# Design review of a minibinder against lumazine synthase

The target was 6,7-dimethyl-8-ribityllumazine synthase.

Target sequence: MSKAGAPTLSVDGTGLRVAVVAASRHTTVMDGLLDGARRALAEAHVEDVREVRVPGSFELPVAAARLAREGYDAVVALGVVIRGGTPHFDYVCQAATWGLTQASVETGVPVGFGVLTCDDEQQALDRAGLPGSAEDKGHEAATAAVATVLALR

Starting binder sequence: SDEETEEEFDKIGKKLVDLFKEFLEKKKSMSKKEIKELKKEALKETFEYLDSLKKIAEENPEDEELAELYHDIRFFALFQADVIKRQS

Nothing was measured experimentally, and all structures and binding effects here are computational predictions.

Trial 1. The starting design served as the reference, and the swap was V83K, in the binder's third helix, where the valine lay against the target's E106. The variant ranked worse and was dropped. It could not be placed on the target with confidence. Lysine might have paired with the glutamate, but it also brought a long, charged side chain near the binder's own R86 and possibly the target's R69, which may have outweighed that attraction.

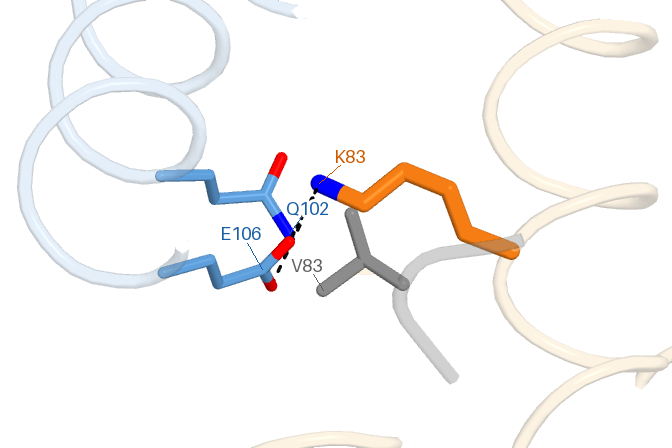
V83K is shown with the target's Q102 and E106, with the old side chain in gray, the new one in orange and target residues in blue, as in every close-up. Throughout, dashed lines are the polar contacts of just the one model drawn; some don't hold up in repeat predictions, and the text doesn't count them.

Trial 2. F75Y/F76I changed two neighboring rings in the third helix. The binder's F75 had rested on the target's E59, and F76 on the target's F58 and A95. The modelled interface was about as good as before, so the reference stayed. Y75 still met E59, while I76 kept both of the old partners and added the target's A96. The binder's L69 and I73 found further hydrophobic contacts, but its D10 lost the target's P87, and its V17 lost the target's Y91 and Q94. Gains along the third helix may have offset losses along the first.

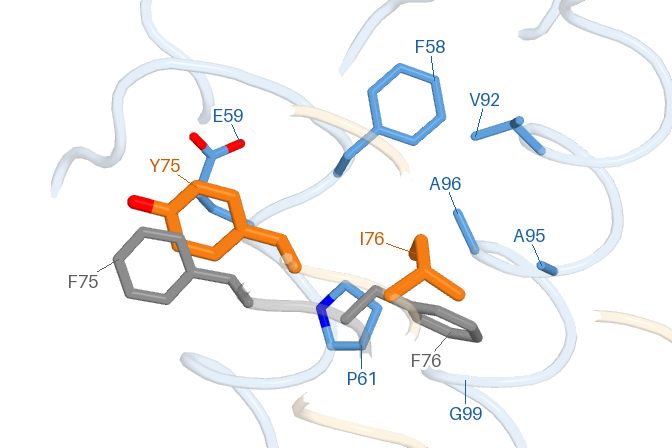
F75Y/F76I is shown with the target's F58, E59, P61, V92, A95, A96 and G99.

Trial 3. K21F/I73Y put an aromatic ring on each of the contacting helices. In the first helix, the binder's K21 had lain against the target's W98, and in the third, I73 had touched the target's F58. The pair was predicted to diminish binding sharply and was discarded. No reliable binding arrangement emerged. Tyrosine may have been too large for the space beside F58, or phenylalanine a poor substitute for a flexible lysine, but the two effects could not be separated.

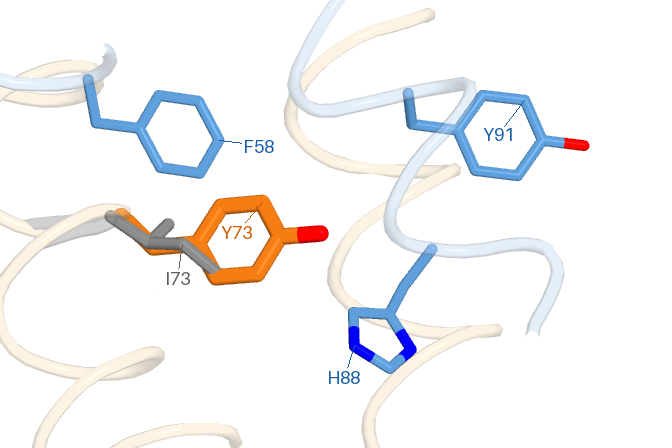
I73Y is shown with the target's F58, H88 and Y91.

Trial 4. D10M/F79Q altered both helices again. The binder's D10 had contacted the target's P87, H88 and Y91, with a hydrogen bond to the tyrosine. Its F79 had sat among the target's P61, V62, A65, G99, Q102 and A103. This design ranked far worse than the reference, and its position on the target was uncertain. Methionine could not reproduce the aspartate's hydrogen bond, and glutamine offered a polar amide to a largely nonpolar pocket. Either could have accounted for the result.

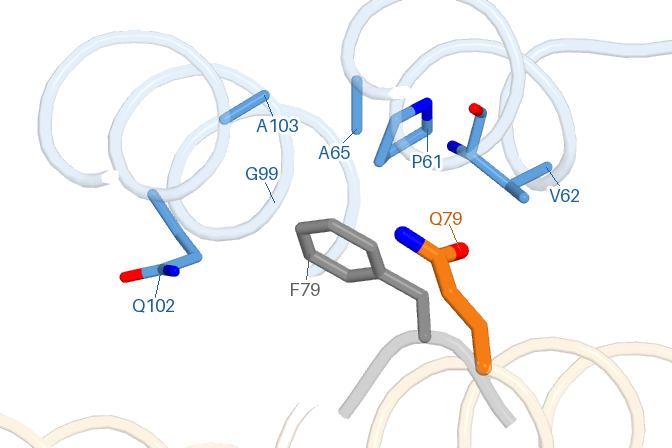
F79Q is shown with the target's P61, V62, A65, G99, Q102 and A103.

Trial 5. V17F enlarged a residue in the binder's first helix that had nestled against the target's Y91, Q94 and A95. The swap was expected to hurt and was not kept. With no trustworthy model of the complex, the cause could only be inferred: valine probably fitted a shallow space where a longer side chain would hold the helix away from the target.

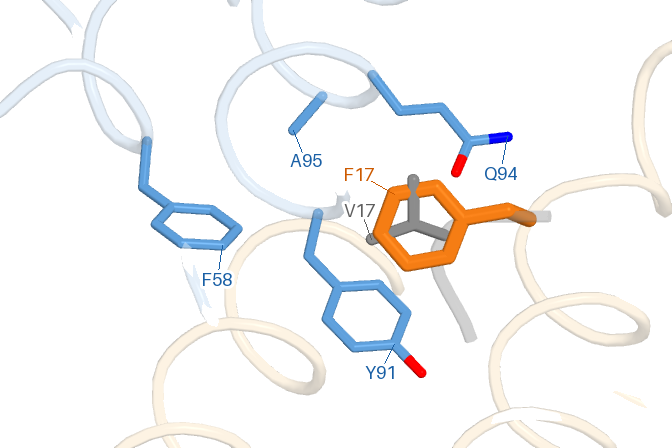
V17F is shown with the target's F58, Y91, Q94 and A95.

Trial 6. F20M/H71N replaced the binder's F20, which had touched the target's Q102 from the first helix, and H71, which had only grazed the target's E59 from the third. The modelled interface improved greatly, and this design became the reference. M20 reached the target's W98 as well as Q102, while N71 remained as marginal as the histidine. The binder's E68 also gained a salt bridge to the target's R25. A flexible methionine may have followed the surface beside W98 better than a rigid ring, though H71N could have contributed by influencing the nearby E68.

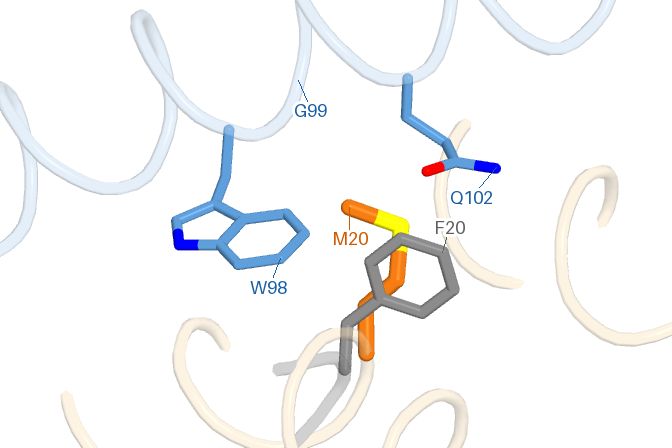
F20M is shown with the target's W98, G99 and Q102.

Trial 7. V17L lengthened the binder's valine by one carbon. In the current reference, that valine touched the target's F58, Y91, Q94 and A95. The variant ranked far worse and was set aside. L17 retained Y91 and A95 but lost F58 and Q94. Packing also loosened elsewhere, between the binder's M20, E68 and D72 and the target's Q102, R25 and E59, respectively. Taken with V17F, this suggested that extra length at position 17 disturbed the seating of the whole binder, even when the side chain stayed hydrophobic.

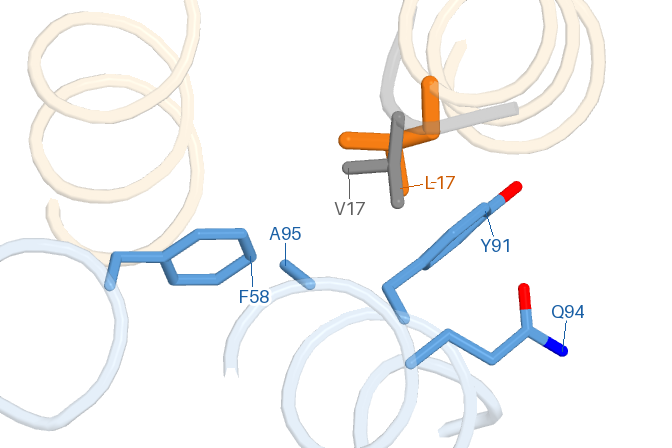
V17L is shown with the target's F58, Y91, Q94 and A95.

Trial 8. K14Q/L24F changed two positions along the first helix. The binder's K14 had leaned on the target's Y91, and its L24 on the target's Q102. Together the swaps were predicted to boost binding, and both were carried forward in a new reference. Q14 stayed against Y91 and added a hydrogen bond to the target's Q94. F24 kept Q102 and extended to the target's W98, although the binder's V17 slipped away from the target's F58. An amide partner for a glutamine and a ring beside a tryptophan were both plausible gains, and neither was tested alone.

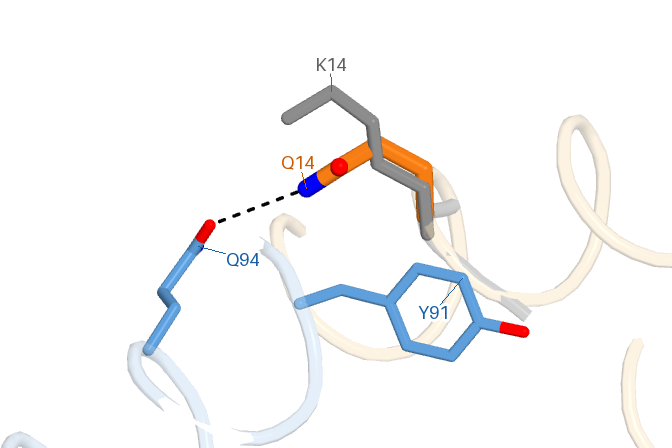
K14Q is shown with the target's Y91 and Q94.

Trial 9. M20F/F75R restored the original ring at binder position 20, where methionine had touched the target's W98 and Q102, and placed a positive charge where F75 had covered the target's E59. The modelled interface deteriorated badly, leaving the reference unchanged. R75 did form a salt bridge with E59, but F20 contacted only W98. New contacts appeared at the binder's K21, I73 and Q80, while its V17, D72 and F79 lost the target's Q94, E59 and G99, respectively. The binder seemed to have shifted, and the salt bridge was not enough to make the combination favorable.

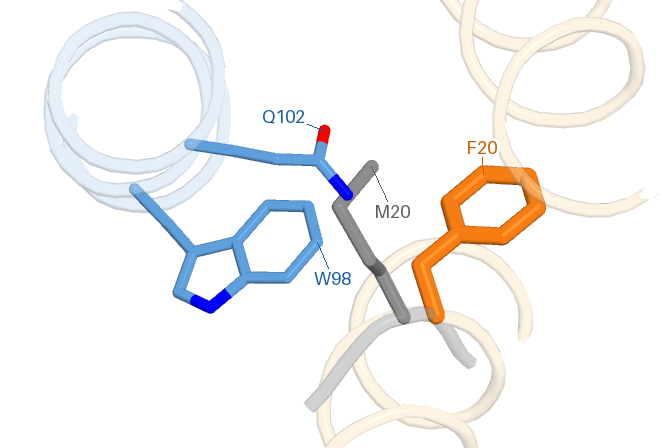
M20F is shown with the target's W98 and Q102.

Trial 10. D10F/M20V replaced two residues of the first helix. The binder's D10 had been hydrogen-bonded to the target's Y91, and M20 had spanned the target's W98 and Q102. The pair was expected to hurt considerably and was rejected. The prediction did not settle on a dependable complex. Like methionine earlier, phenylalanine at position 10 lacked a group to accept the hydrogen bond, and valine may have been too short to cover the surface that M20 reached.

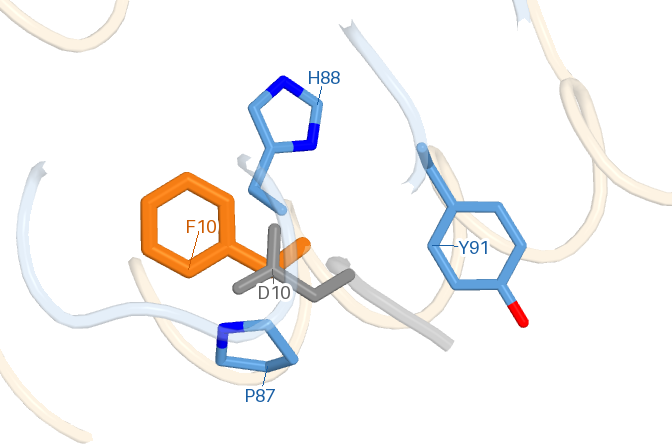
D10F is shown with the target's P87, H88 and Y91.

Trial 11. K21F/F79K exchanged lysine and phenylalanine between the helices. The binder's K21 now only brushed the target's W98, while F79 still filled the pocket around the target's V62, A65 and A103. The result ranked far worse, so neither swap was retained. Its placement was unreliable. Burying a charged amine in that pocket was a likely cost, but K21F had also appeared in the unfavorable trial 3 and could not be assumed harmless.

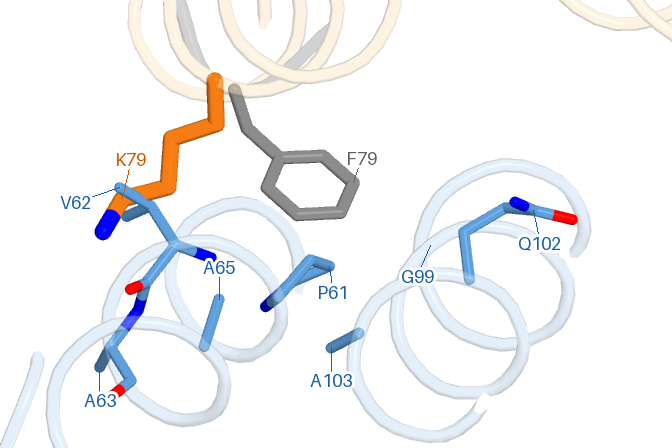
F79K is shown, with the variant laid onto the earlier design's pose, beside the target's P61, V62, A63, A65, G99, Q102 and A103.

Trial 12. L69K/F79S changed two hydrophobic residues in the third helix: the binder's L69, which had touched the target's H88, and the pocket-filling F79. Predicted binding diminished steeply, and the reference stood. There was no convincing bound structure to inspect. Serine would have left most of the pocket empty, and lysine would have put a charge where leucine offered a nonpolar surface, so both swaps may have cost packing.

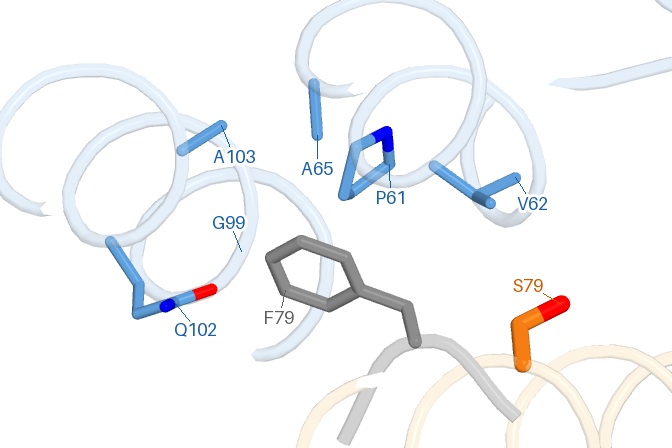
F79S is shown with the target's P61, V62, A65, G99, Q102 and A103.

Trial 13. M20F/F79Y again replaced the binder's methionine beside the target's W98 and Q102, this time while adding a hydroxyl to the ring in the pocket. The design ranked worse and was not adopted. F20 again touched only W98. Y79 kept the target's V62 and A65 but lost P61, G99, Q102 and A103, as though the hydroxyl prevented the ring from seating fully. Several other changes repeated those of trial 9, including the lost contacts of the binder's V17 with the target's Q94 and of its D72 with the target's E59. That hinted at a shift caused by the shared M20F.

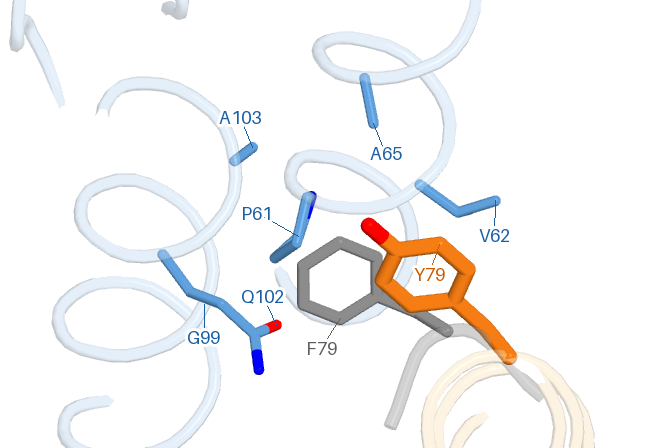
F79Y is shown with the target's P61, V62, A65, G99, Q102 and A103.

Trial 14. Q14R/F79R introduced two arginines. The binder's Q14 had lain on the target's Y91 and hydrogen-bonded to Q94, and F79 had occupied its usual pocket. These swaps were expected to hurt severely and were left behind. The binding geometry was unresolved. Arginine at position 79 would have brought a charge into nonpolar surroundings near the target's R69, and the longer side chain at position 14 may have given up the glutamine's hydrogen bond.

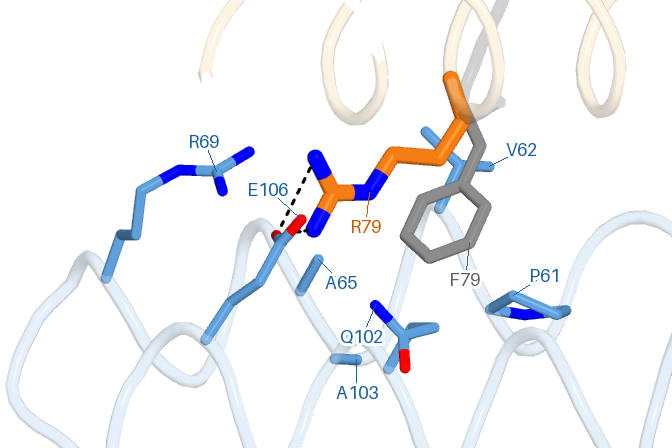
F79R is shown with the target's P61, V62, A65, R69, Q102, A103 and E106.

Trial 15. D82P replaced an aspartate late in the binder's third helix that had formed a salt bridge with the target's R69. The variant ranked far below the reference and was dropped. It yielded no credible pose. Proline removed the charge and, lacking a backbone amide hydrogen, probably also distorted the helix within a turn of the binder's F79. The loss therefore could not be assigned to the salt bridge alone.

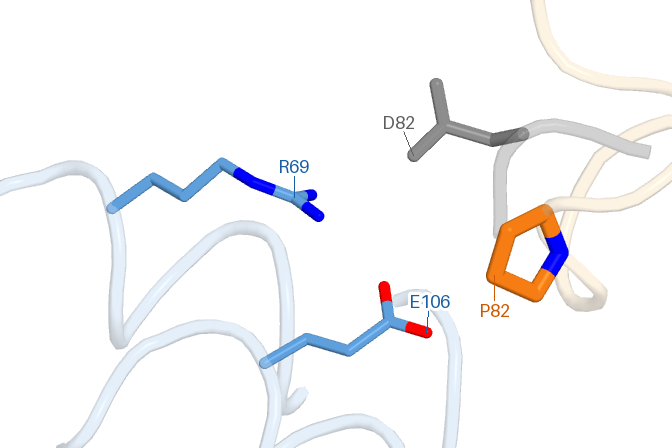
D82P is shown with the target's R69 and E106.

Trial 16. G13A added a methyl group in the binder's first helix, where glycine had made only glancing contact with the target's Y91. The modelled interface improved, and the swap was kept. A13 now sat against the tyrosine, although the binder's F24 lost its contact with the target's W98. The methyl probably filled a small gap, and alanine's greater preference for helices may also have steadied this stretch.

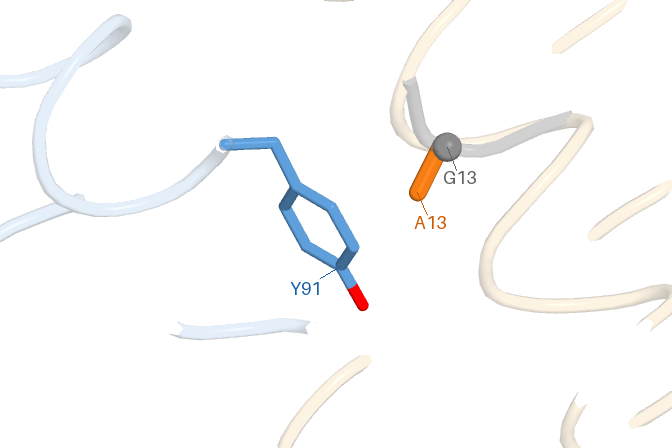
G13A is shown with the target's Y91.

The best design overall came from trial 16 and carried G13A/K14Q/F20M/L24F/H71N. It ranked far better than the starting design, and its interface was predicted with confidence.

Final binder sequence: SDEETEEEFDKIAQKLVDLMKEFFEKKKSMSKKEIKELKKEALKETFEYLDSLKKIAEENPEDEELAELYNDIRFFALFQADVIKRQS

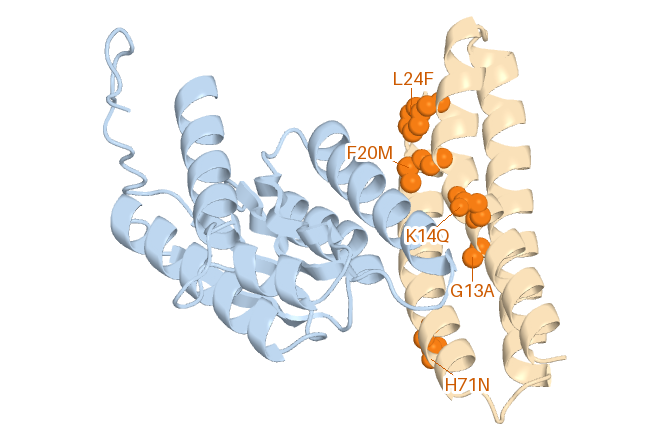
The whole final complex is shown with the target in pale blue, the binder in pale orange and the side chains that differ from the start as orange spheres.

The predictions favored a binder whose first helix fitted closely around the target's Y91. That meant alanine at binder position 13 and valine at 17, where both longer side chains were expected to hurt on their own. Aspartate at 10 and glutamine at 14 supplied hydrogen bonds to the target's Y91 and Q94. Further along, methionine at 20 and phenylalanine at 24 met the target's Q102, with lysine at 21 against its W98. The support for Q14, M20, F24 and the peripheral N71 came only from paired swaps.

On the third helix, the predictions favored phenylalanine at binder position 79, in the pocket lined by the target's P61, V62, A65, G99, Q102 and A103. Every design with a polar, charged or hydroxyl-bearing replacement ranked lower, though each carried a second swap. The binder's hydrophobic L69, I73 and F76 covered the target's F58, and positions 75 and 76 tolerated tyrosine and isoleucine together. Around this core, the binder's acidic E68 and D72 paired with the target's R25, and its D82 with the target's R69, while its V83 and Q87 met the target's E106. The predictions argued against extra bulk at 17, polarity at 79, proline at 82 and lysine at 83, and against giving up the hydrogen bond at 10.